Substitutions at the interface of a nanobody and HypA

The starting design is a nanobody (VHH) modelled against the N-terminal helix and a nearby strand of HypA, a hydrogenase maturation factor from Bacteroidota. All structures and binding effects described here are computed predictions, not measurements.

Target sequence: MHELSIALGIVKIAEDETAKAKATSVTKIELEIGVLSGIELDSLNFIWESAIKDTVLEFAEKEIVVIKGKGKCVDCDTEFEMENLFDPCPYCQSYFKAILQGKELRVKALEVI

Starting nanobody: EVQLVESGGGLVQAGGSLRLSCAASGFKFSTDIMDWYRQAPGKQRVVVASISSDGRTLYSNSVKGRFTISRDNAKNTVYLQMNSLKPEDTAVYYCAALEVRGLTFEPDYWGQGTQVTVSS

Backbone model:
């Protein structure tokens, strides 16, 4: 998984958005991360302090909202919770599904000063 | 069309050095995060180092102090200087790119990889 890359990308987003607001630092960052995104949260949290050092995020409060995976079976139309991207429909065992949610990877909100 | 091409891999004795290059084409390089990954035989692909367009770097603990990632934005090229190589550094090394778009990310792009073999 790309936790180092994602951490640097989040820093870039925060720096770009802080500059647009003509602010100097971030007090709080909210992230939305889906269970189907491929991000290992423990790994991201492990490297987070290294990634934010000497950035607008250095002293920011971090909040992560984890979004549950949900799919809709194309063959039987059943909605079901997903823990892995390739989980089959639990009712008809089809692998054909639409992903309704769980792939989120984004900055939801920034509070700046 | 986006393309990443790695070069510089080869056979080297333990303790030696290699420099990998990754040339990027087909997209705007200066706004992206560039990464090196490696995949050892029978193992999952793991990140080794990352660099932002403004030069910030992060390293995995296994290579910190021995490897240096750098980039030349004018040439759309990212480098991995690998010093003090060990047999456990033997892997296929991949270059990857991640583009930030607004508050989220584009799908990442991958090179085809270059083999590094470190003999004891």
């Amino acid at each position: 998984m790309h936790e180092l890359s994602i951490a640097l990308g989040i820093v870039k987003i925060a720096e770009d958005e802080t500059a647009k607001a003509k602010a100097t630092s971030v007090t709080k960052i909210e992230l939305e991360i889906g269970v189907l995104s491929g991000i290992e949260l423990d790994s991201l949290n492990f490297i987070w302090e290294s990634a934010i050092k000497d950035t607008v995020l250095e002293f920011a409060e971090k909040e992560i909202v984890v979004i549950k995976g949900k799919g809709k079976c194309v063959d039987c139309d059943t909605e079901f919770e997903m823990e892995n991207l390739f989980d089959p429909c639990p009712y008809c065992q089809s692998y054909f599904k639409a992903i309704l949610q769980g792939k989120e990877l984004r900055v939801k909100a920034l509070e700046v000063i | 069309e986006v393309q990443l091409v790695e070069s510089g891999g080869g056979l080297v004795q333990a303790g030696g050095s290699l420099r990998l290059s990754c040339a990027a084409s087909g997209f705007k390089f200066s706004t992206d995060i560039m990464d090196w990954y490696r995949q050892a035989p029978g193992k999952q692909r793991v990140v080794v180092a990352s660099i932002s367009s403004d030069g910030r770097t992060l390293y995995s603990n296994s290579v910190k102090g021995r490897f240096t990632i750098s980039r030349d934005n004018a040439k759309n090229t990212v480098y991995l200087q690998m010093n003090s190589l060990k047999p456990e550094d033997t892997a296929v090394y991949y270059c990857a790119a991640l583009e930030v778009r607004g508050l989220t990310f584009e799908p990442d792009y991958w090179g085809q990889g270059t083999q590094v073999t470190v003999s004891s």

Residues are numbered sequentially along each chain, not by an antibody scheme. The binder's CDR1 and CDR2 cover one side of the helix: Ile33 and Leu58 rest on target Leu8, Asp35 and Ser50 hydrogen-bond to target Ser5, and Arg56 forms a salt bridge with target Glu15. In CDR3, Phe105 lies against target Ile6, Gly9, Ile13 and Leu105, while Leu103 pairs its backbone with that of target Val107 in the strand. Binder Tyr37 and Asp108 hydrogen-bond to target His2. Each candidate is built on, and compared with, the best design so far, called the baseline.

1. The first candidate carries L98F, T104D, F105I and D108Y, and its predicted affinity is far lower. In the baseline, binder Leu98 and Phe105 meet at target Ile6, while Thr104 and Asp108 hydrogen-bond to the target's Leu105 backbone and His2, respectively. Reshaping so much of CDR3 may spoil that fit, but the candidate cannot be placed reliably on the target, so its contacts are unknown. The starting design remains the baseline.

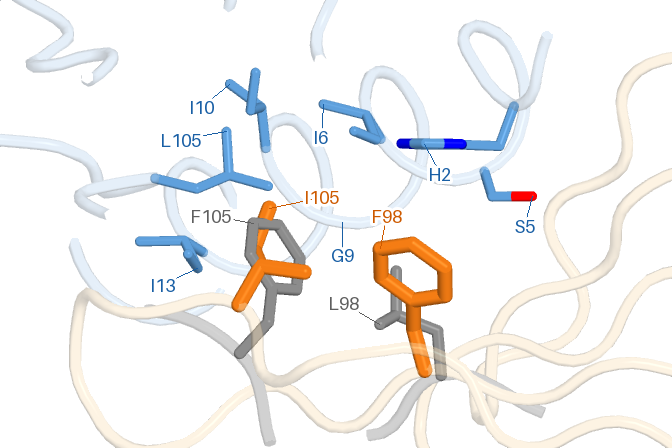
F105I and L98F near target Ser5, Ile6 and Ile13, with old side chains in gray, new ones in orange and target residues in blue. Throughout, dashed lines are the polar contacts of just the one model drawn; the discussion ignores those that don't recur across predictions.

2. D35Y, S50G, S53G and Y59P are together strongly disfavored by the calculation and are discarded. Binder Asp35 and Ser50 supply the hydrogen bonds to target Ser5, whereas Ser53 and Tyr59 only graze the target. No dependable bound model emerges. Plausibly, a bulky tyrosine and a glycine dismantle the polar contacts to Ser5, and proline may also distort the nanobody's backbone.

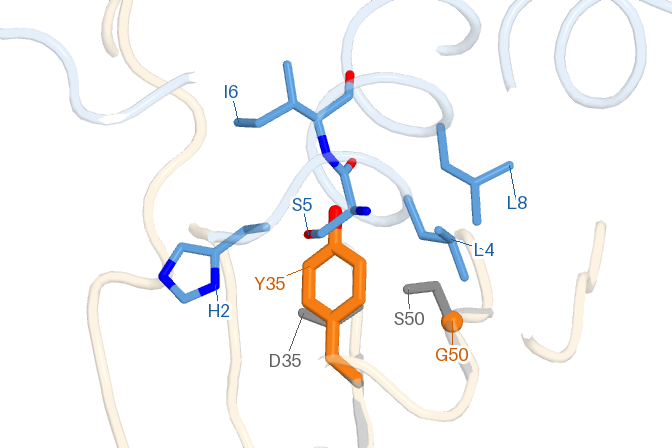
S50G and D35Y, superimposed on the baseline pose, near target Leu4, Ser5 and Leu8.

3. With D54V, F105L, P107M and D108A, the design ranks far better. Binder Val54 removes a negative charge that sat close to target Glu15. Binder Leu105 keeps the phenylalanine's hydrophobic partners and adds a backbone hydrogen bond to target Leu105, although neighboring Thr104 loses its own bond to that residue. Binder Met107 reaches target His2, which the proline did not, while Ala108 gives up the hydrogen bond there. Framework residues Arg45 and Val47 also gain backbone bonds to target Met1. Less repulsion and better backbone pairing are reasonable explanations, but no single substitution can take the credit. All four enter the baseline.

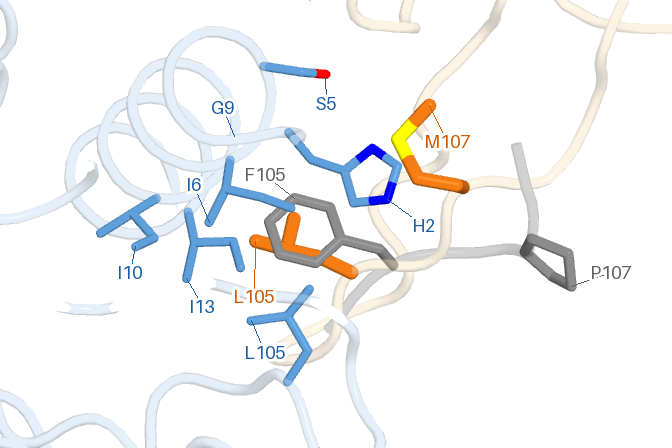
F105L and P107M with target His2, Ile6, Ile13 and Leu105.

4. The combination Y59W, L98I, V100K and L105M has a large negative predicted effect and is not kept. The baseline's Leu98, Val100 and Leu105 form a nonpolar surface along the target helix from Ile6 to Ile13. Lysine at position 100 would bring positive charge beside target Lys12, and the substitutions at 98 and 105 alter the shape of that surface. These remain inferences, because the new binding arrangement is uncertain.

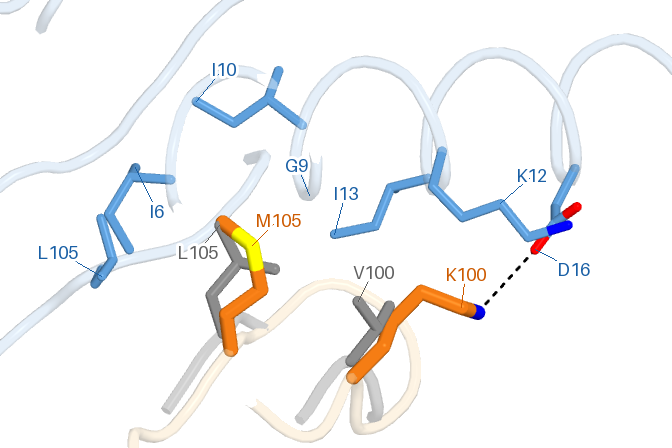
L105M and V100K beside target Gly9, Lys12 and Ile13.

5. D35Y, I51M, L105T and M107Y are computed to be highly unfavorable, so the baseline stands. The model offers no trustworthy placement. Binder Ile51 makes little contact to begin with, but Asp35 bonds to target Ser5, Leu105 fills the hydrophobic patch between helix and strand, and Met107 leans on target His2. A smaller, polar threonine probably covers the patch poorly, and the tyrosines may crowd the start of the helix.

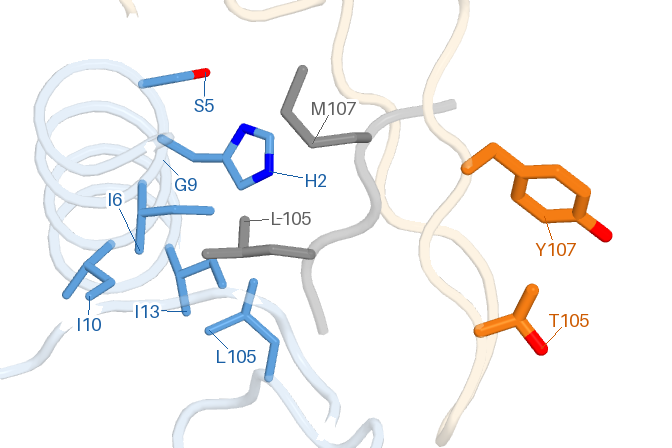
L105T and M107Y, overlaid on the baseline pose, with target His2, Ile6, Ile13 and Leu105.

6. For the pair R56M and T104S, predicted affinity is much lower. Binder Met56 lies against target Leu8, Val11 and Thr55 but cannot reproduce the arginine's salt bridge to Glu15. Binder Ser104 only brushes target Arg106, against which the threonine rested, and binder Arg45 loses its backbone bond to target Met1. The missing charge pair is a likely cause, though this candidate cannot separate the two substitutions. Neither is retained.

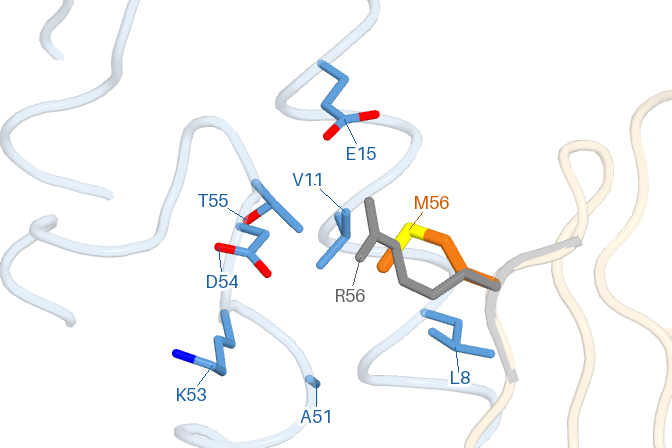
R56M among target Leu8, Val11, Glu15 and Thr55.

7. A candidate with L58H, L98V, L103Y and L105I ranks far worse and is set aside. New hydrogen bonds do appear, including those from binder His58 to the target's Ser50 backbone and from binder Tyr103 to target Glu17. However, position 58 loses contact with target Ala51, position 98 loses target Ile6, and Ile105 trades target Ile13 for Ile10. Binder Arg45 and Val47 also release target Met1, although Tyr37 gains a bond to it. The added polar contacts apparently do not compensate for the disturbed packing and backbone pairing.

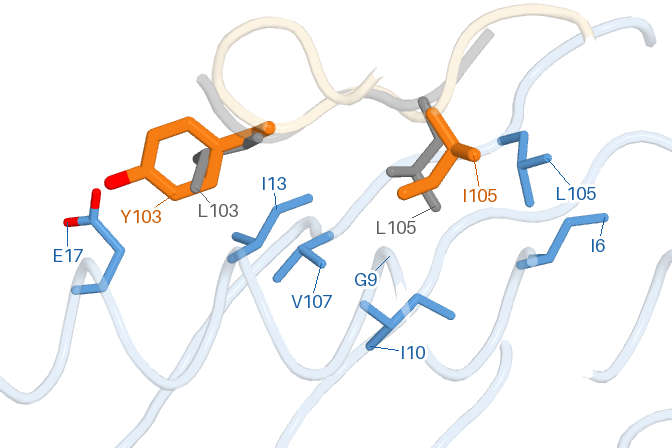
L105I and L103Y with target Ile10, Ile13, Glu17 and Val107.

8. The calculation strongly disfavors I33E, I51M, Y59M and M107V, and the baseline is unchanged. Binder Ile33 ordinarily sits on target Leu8 and Gly9, where a carboxylate would find a nonpolar surface. Valine at 107 may be too short to reach target His2 as methionine does, while positions 51 and 59 are peripheral to the interface. Without a reliable complex, these explanations are tentative.

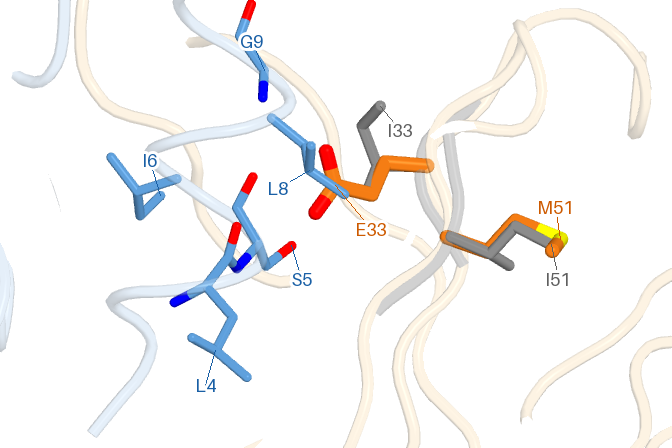
I33E and I51M, placed on the baseline pose, near target Ser5, Leu8 and Gly9.

9. Introducing I33G, S53F, R101D and M107P gives a far lower predicted affinity. Glycine deletes the binder side chain that covers target Leu8, and proline replaces the one on target His2. Binder Ser53 scarcely reaches target Lys12, and Arg101 has no persistent partner. Lost packing could explain the result, but the candidate's position on the target is unresolved. It is dropped.

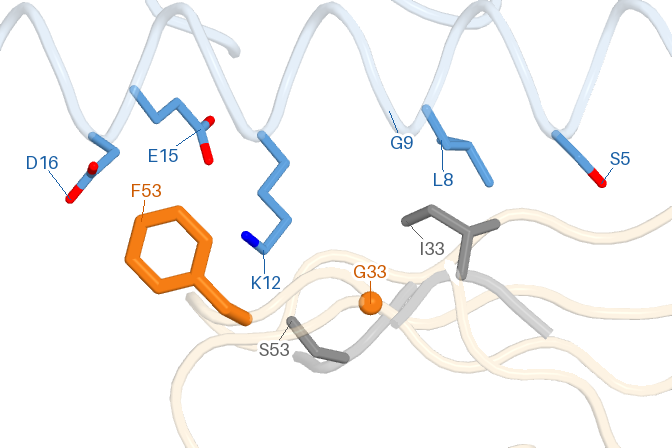
I33G and S53F alongside target Leu8, Gly9, Lys12 and Glu15.

10. The predicted effect of S52D, S53Y, V100I and M107P is strongly negative, and none is carried forward. In the baseline, the two binder serines lightly touch target Leu8 and Lys12, and Val100 rests on target Lys12 and Ile13. A charge beside Leu8, extra bulk around Lys12 or the loss of methionine from target His2 could each contribute. The modelled complex is too uncertain to distinguish them.

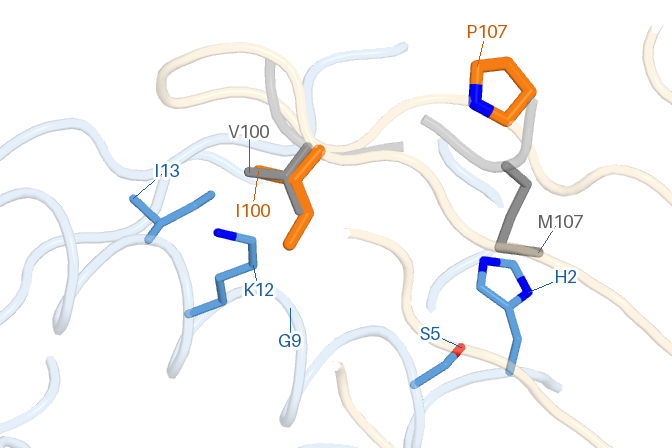
V100I and M107P with target His2, Lys12 and Ile13.

11. D32H and S53D are together favored by the calculation. Where the serine barely reached target Lys12, binder Asp53 lies against it and forms a salt bridge. Position 32 has no stable target contact before or after. Elsewhere, binder Leu58 gains contact with target Ser50, while binder Ile33, Arg56 and Leu98 each lose some packing. The new charge pair is the most evident explanation, although an indirect contribution from His32 cannot be excluded. Both substitutions join the baseline.

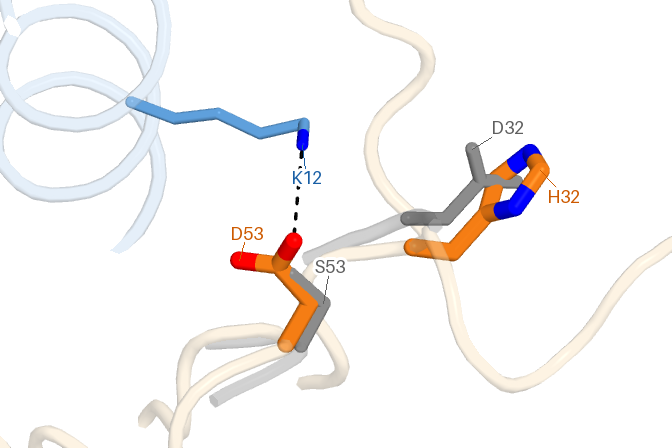
S53D and D32H with target Lys12.

12. With I33W and T104W, the candidate ranks far worse and is not adopted. Binder Ile33 and Thr104 are compact residues that touch target Leu8 and Arg106, respectively. Tryptophan may be too large for either site, but there is no credible bound structure in which to check for crowding.

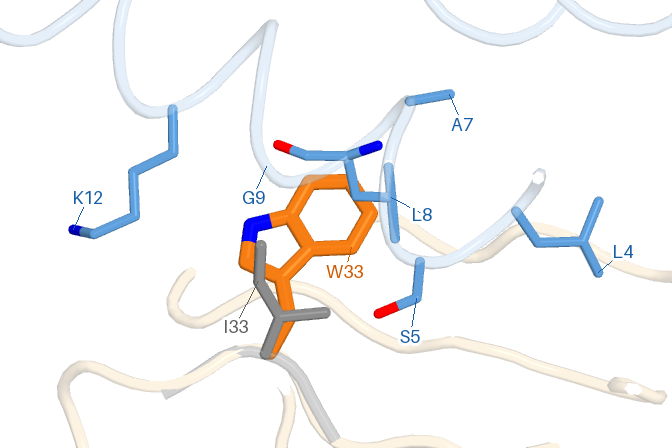
I33W, superimposed on the baseline pose, beside target Ser5, Leu8 and Gly9.

13. L103R and T104S leave predicted affinity about the same. Binder Arg103 preserves the leucine's backbone bond to target Val107, and adds a salt bridge to target Glu17 and a hydrogen bond to the target's Lys108 backbone. Binder Ser104 again loosens the contact with target Arg106. The effects may cancel, or both may be small, since exposed salt bridges compete with water. That T104S is tolerated here points toward R56M as the larger liability in candidate 6, without proving it. The baseline is retained.

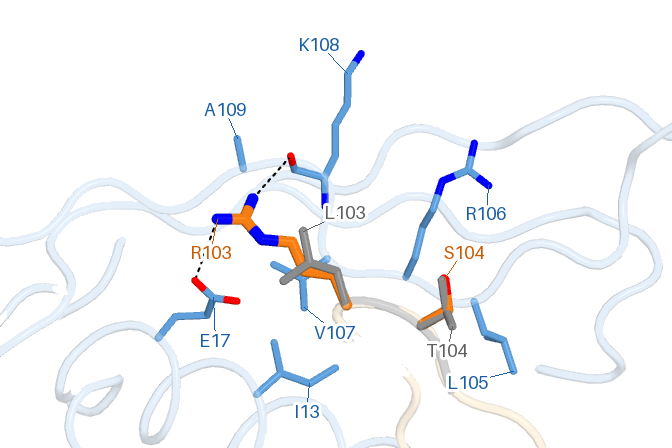
L103R and T104S near target Glu17, Arg106, Val107 and Lys108.

14. The set T31E, S52M, L103F and L105S is computed to be unfavorable and is left behind. Binder Met52 extends its contact from target Leu8 to Val11 and Lys12, Phe103 adds target Ile13, and position 31 stays marginal. In contrast, binder Ser105 hardly touches the hydrophobic patch and lacks the leucine's backbone bond. Binder Ser50, Arg56 and Met107 also lose their respective links to target Ser5, Glu15 and His2. These losses seem to outweigh the added packing.

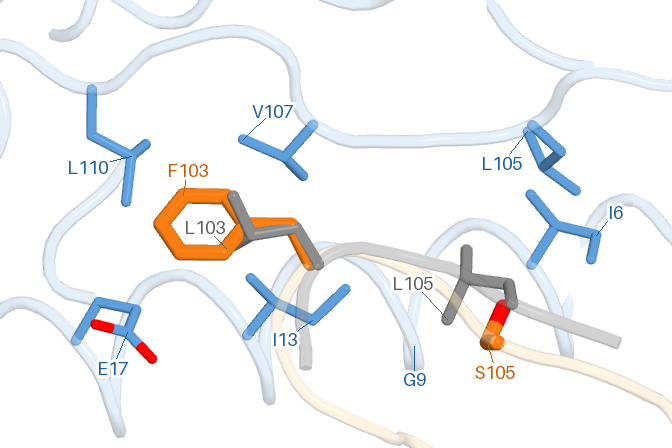
L103F and L105S with target Ile6, Ile13, Glu17 and Leu105.

15. Predicted affinity is lower with R56H and V100H. Binder His56 touches target Leu8 but has neither the arginine's salt bridge to Glu15 nor its contact with Thr55. Binder His100 keeps the valine's partners, target Lys12 and Ile13, while binder Thr104 slips away from target Arg106. As in candidate 6, the decline accompanies loss of the Glu15 pairing, which suggests that a long, positive side chain suits position 56. The baseline keeps arginine and valine.

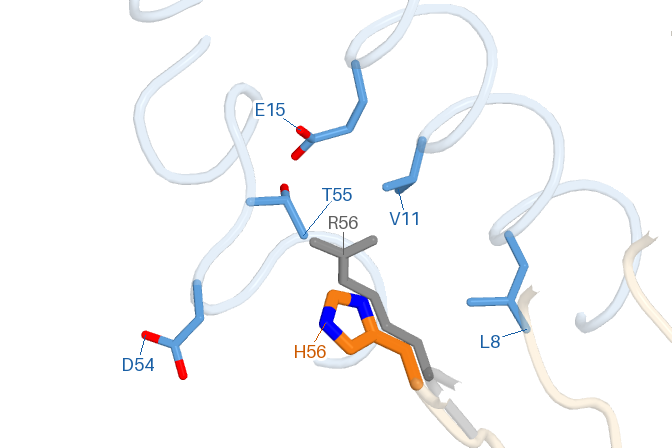
R56H near target Leu8, Glu15 and Thr55.

16. I33G, D53F, M107P and A108S produce a large negative predicted effect. They remove the binder side chains that cover target Leu8, pair with Lys12 and rest on His2; binder Ala108 has no regular contact to lose. Weakening several sites at once is a plausible cause, though the candidate yields no dependable binding geometry.

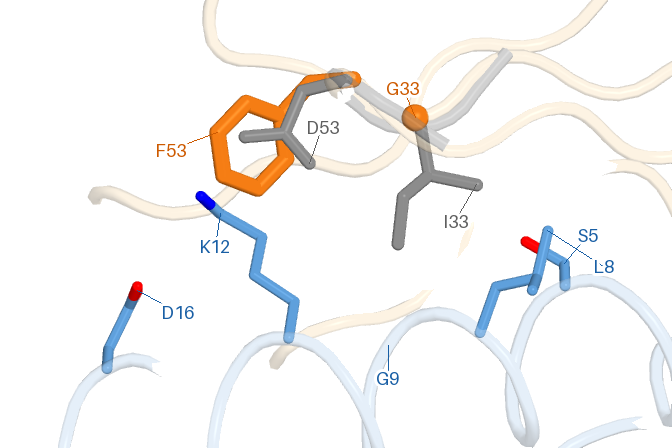
D53F and I33G, overlaid on the baseline pose, with target Leu8, Gly9 and Lys12.

The best design overall is candidate 11, which carries D32H, S53D, D54V, F105L, P107M and D108A. It ranks far better than the starting nanobody, and its interface is predicted with confidence.

Final nanobody: EVQLVESGGGLVQAGGSLRLSCAASGFKFSTHIMDWYRQAPGKQRVVVASISDVGRTLYSNSVKGRFTISRDNAKNTVYLQMNSLKPEDTAVYYCAALEVRGLTLEMAYWGQGTQVTVSS

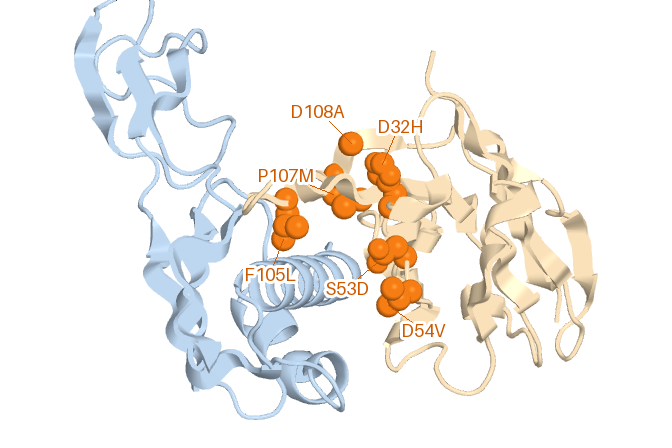
The whole final complex, with HypA in pale blue, the nanobody in pale orange and side chains that differ from the start as orange spheres.

Against this target, the predictions favor medium-sized aliphatic side chains along the N-terminal helix: binder Ile33 and Leu58 at target Leu8, Leu98 at target Ile6, and Val100 at target Ile13. The preferred design has leucine at binder position 105, between helix and strand, with the backbones of positions 103 and 105 bonded to the target strand. The side chain at 103 appears more flexible, accepting arginine as well as leucine.

The predictions also favor complementary charges in CDR2, with Asp53 facing target Lys12, Arg56 facing target Glu15, and a neutral residue at 54. Near the target's N-terminus, they favor keeping small polar Asp35 and Ser50 on target Ser5, Tyr37 and Met107 around target His2, and the framework backbone against target Met1.

Disfavored candidates include those with glycine, glutamate or tryptophan at binder position 33, tyrosine at 35, a replacement for Arg56, a small polar residue at 105, or a return to proline at 107. Because every substitution is tested alongside others, these position-by-position preferences are inferred. Across the candidates, extra contacts do not raise predicted affinity when they come at the expense of the central packing, backbone bonds or charge pairs.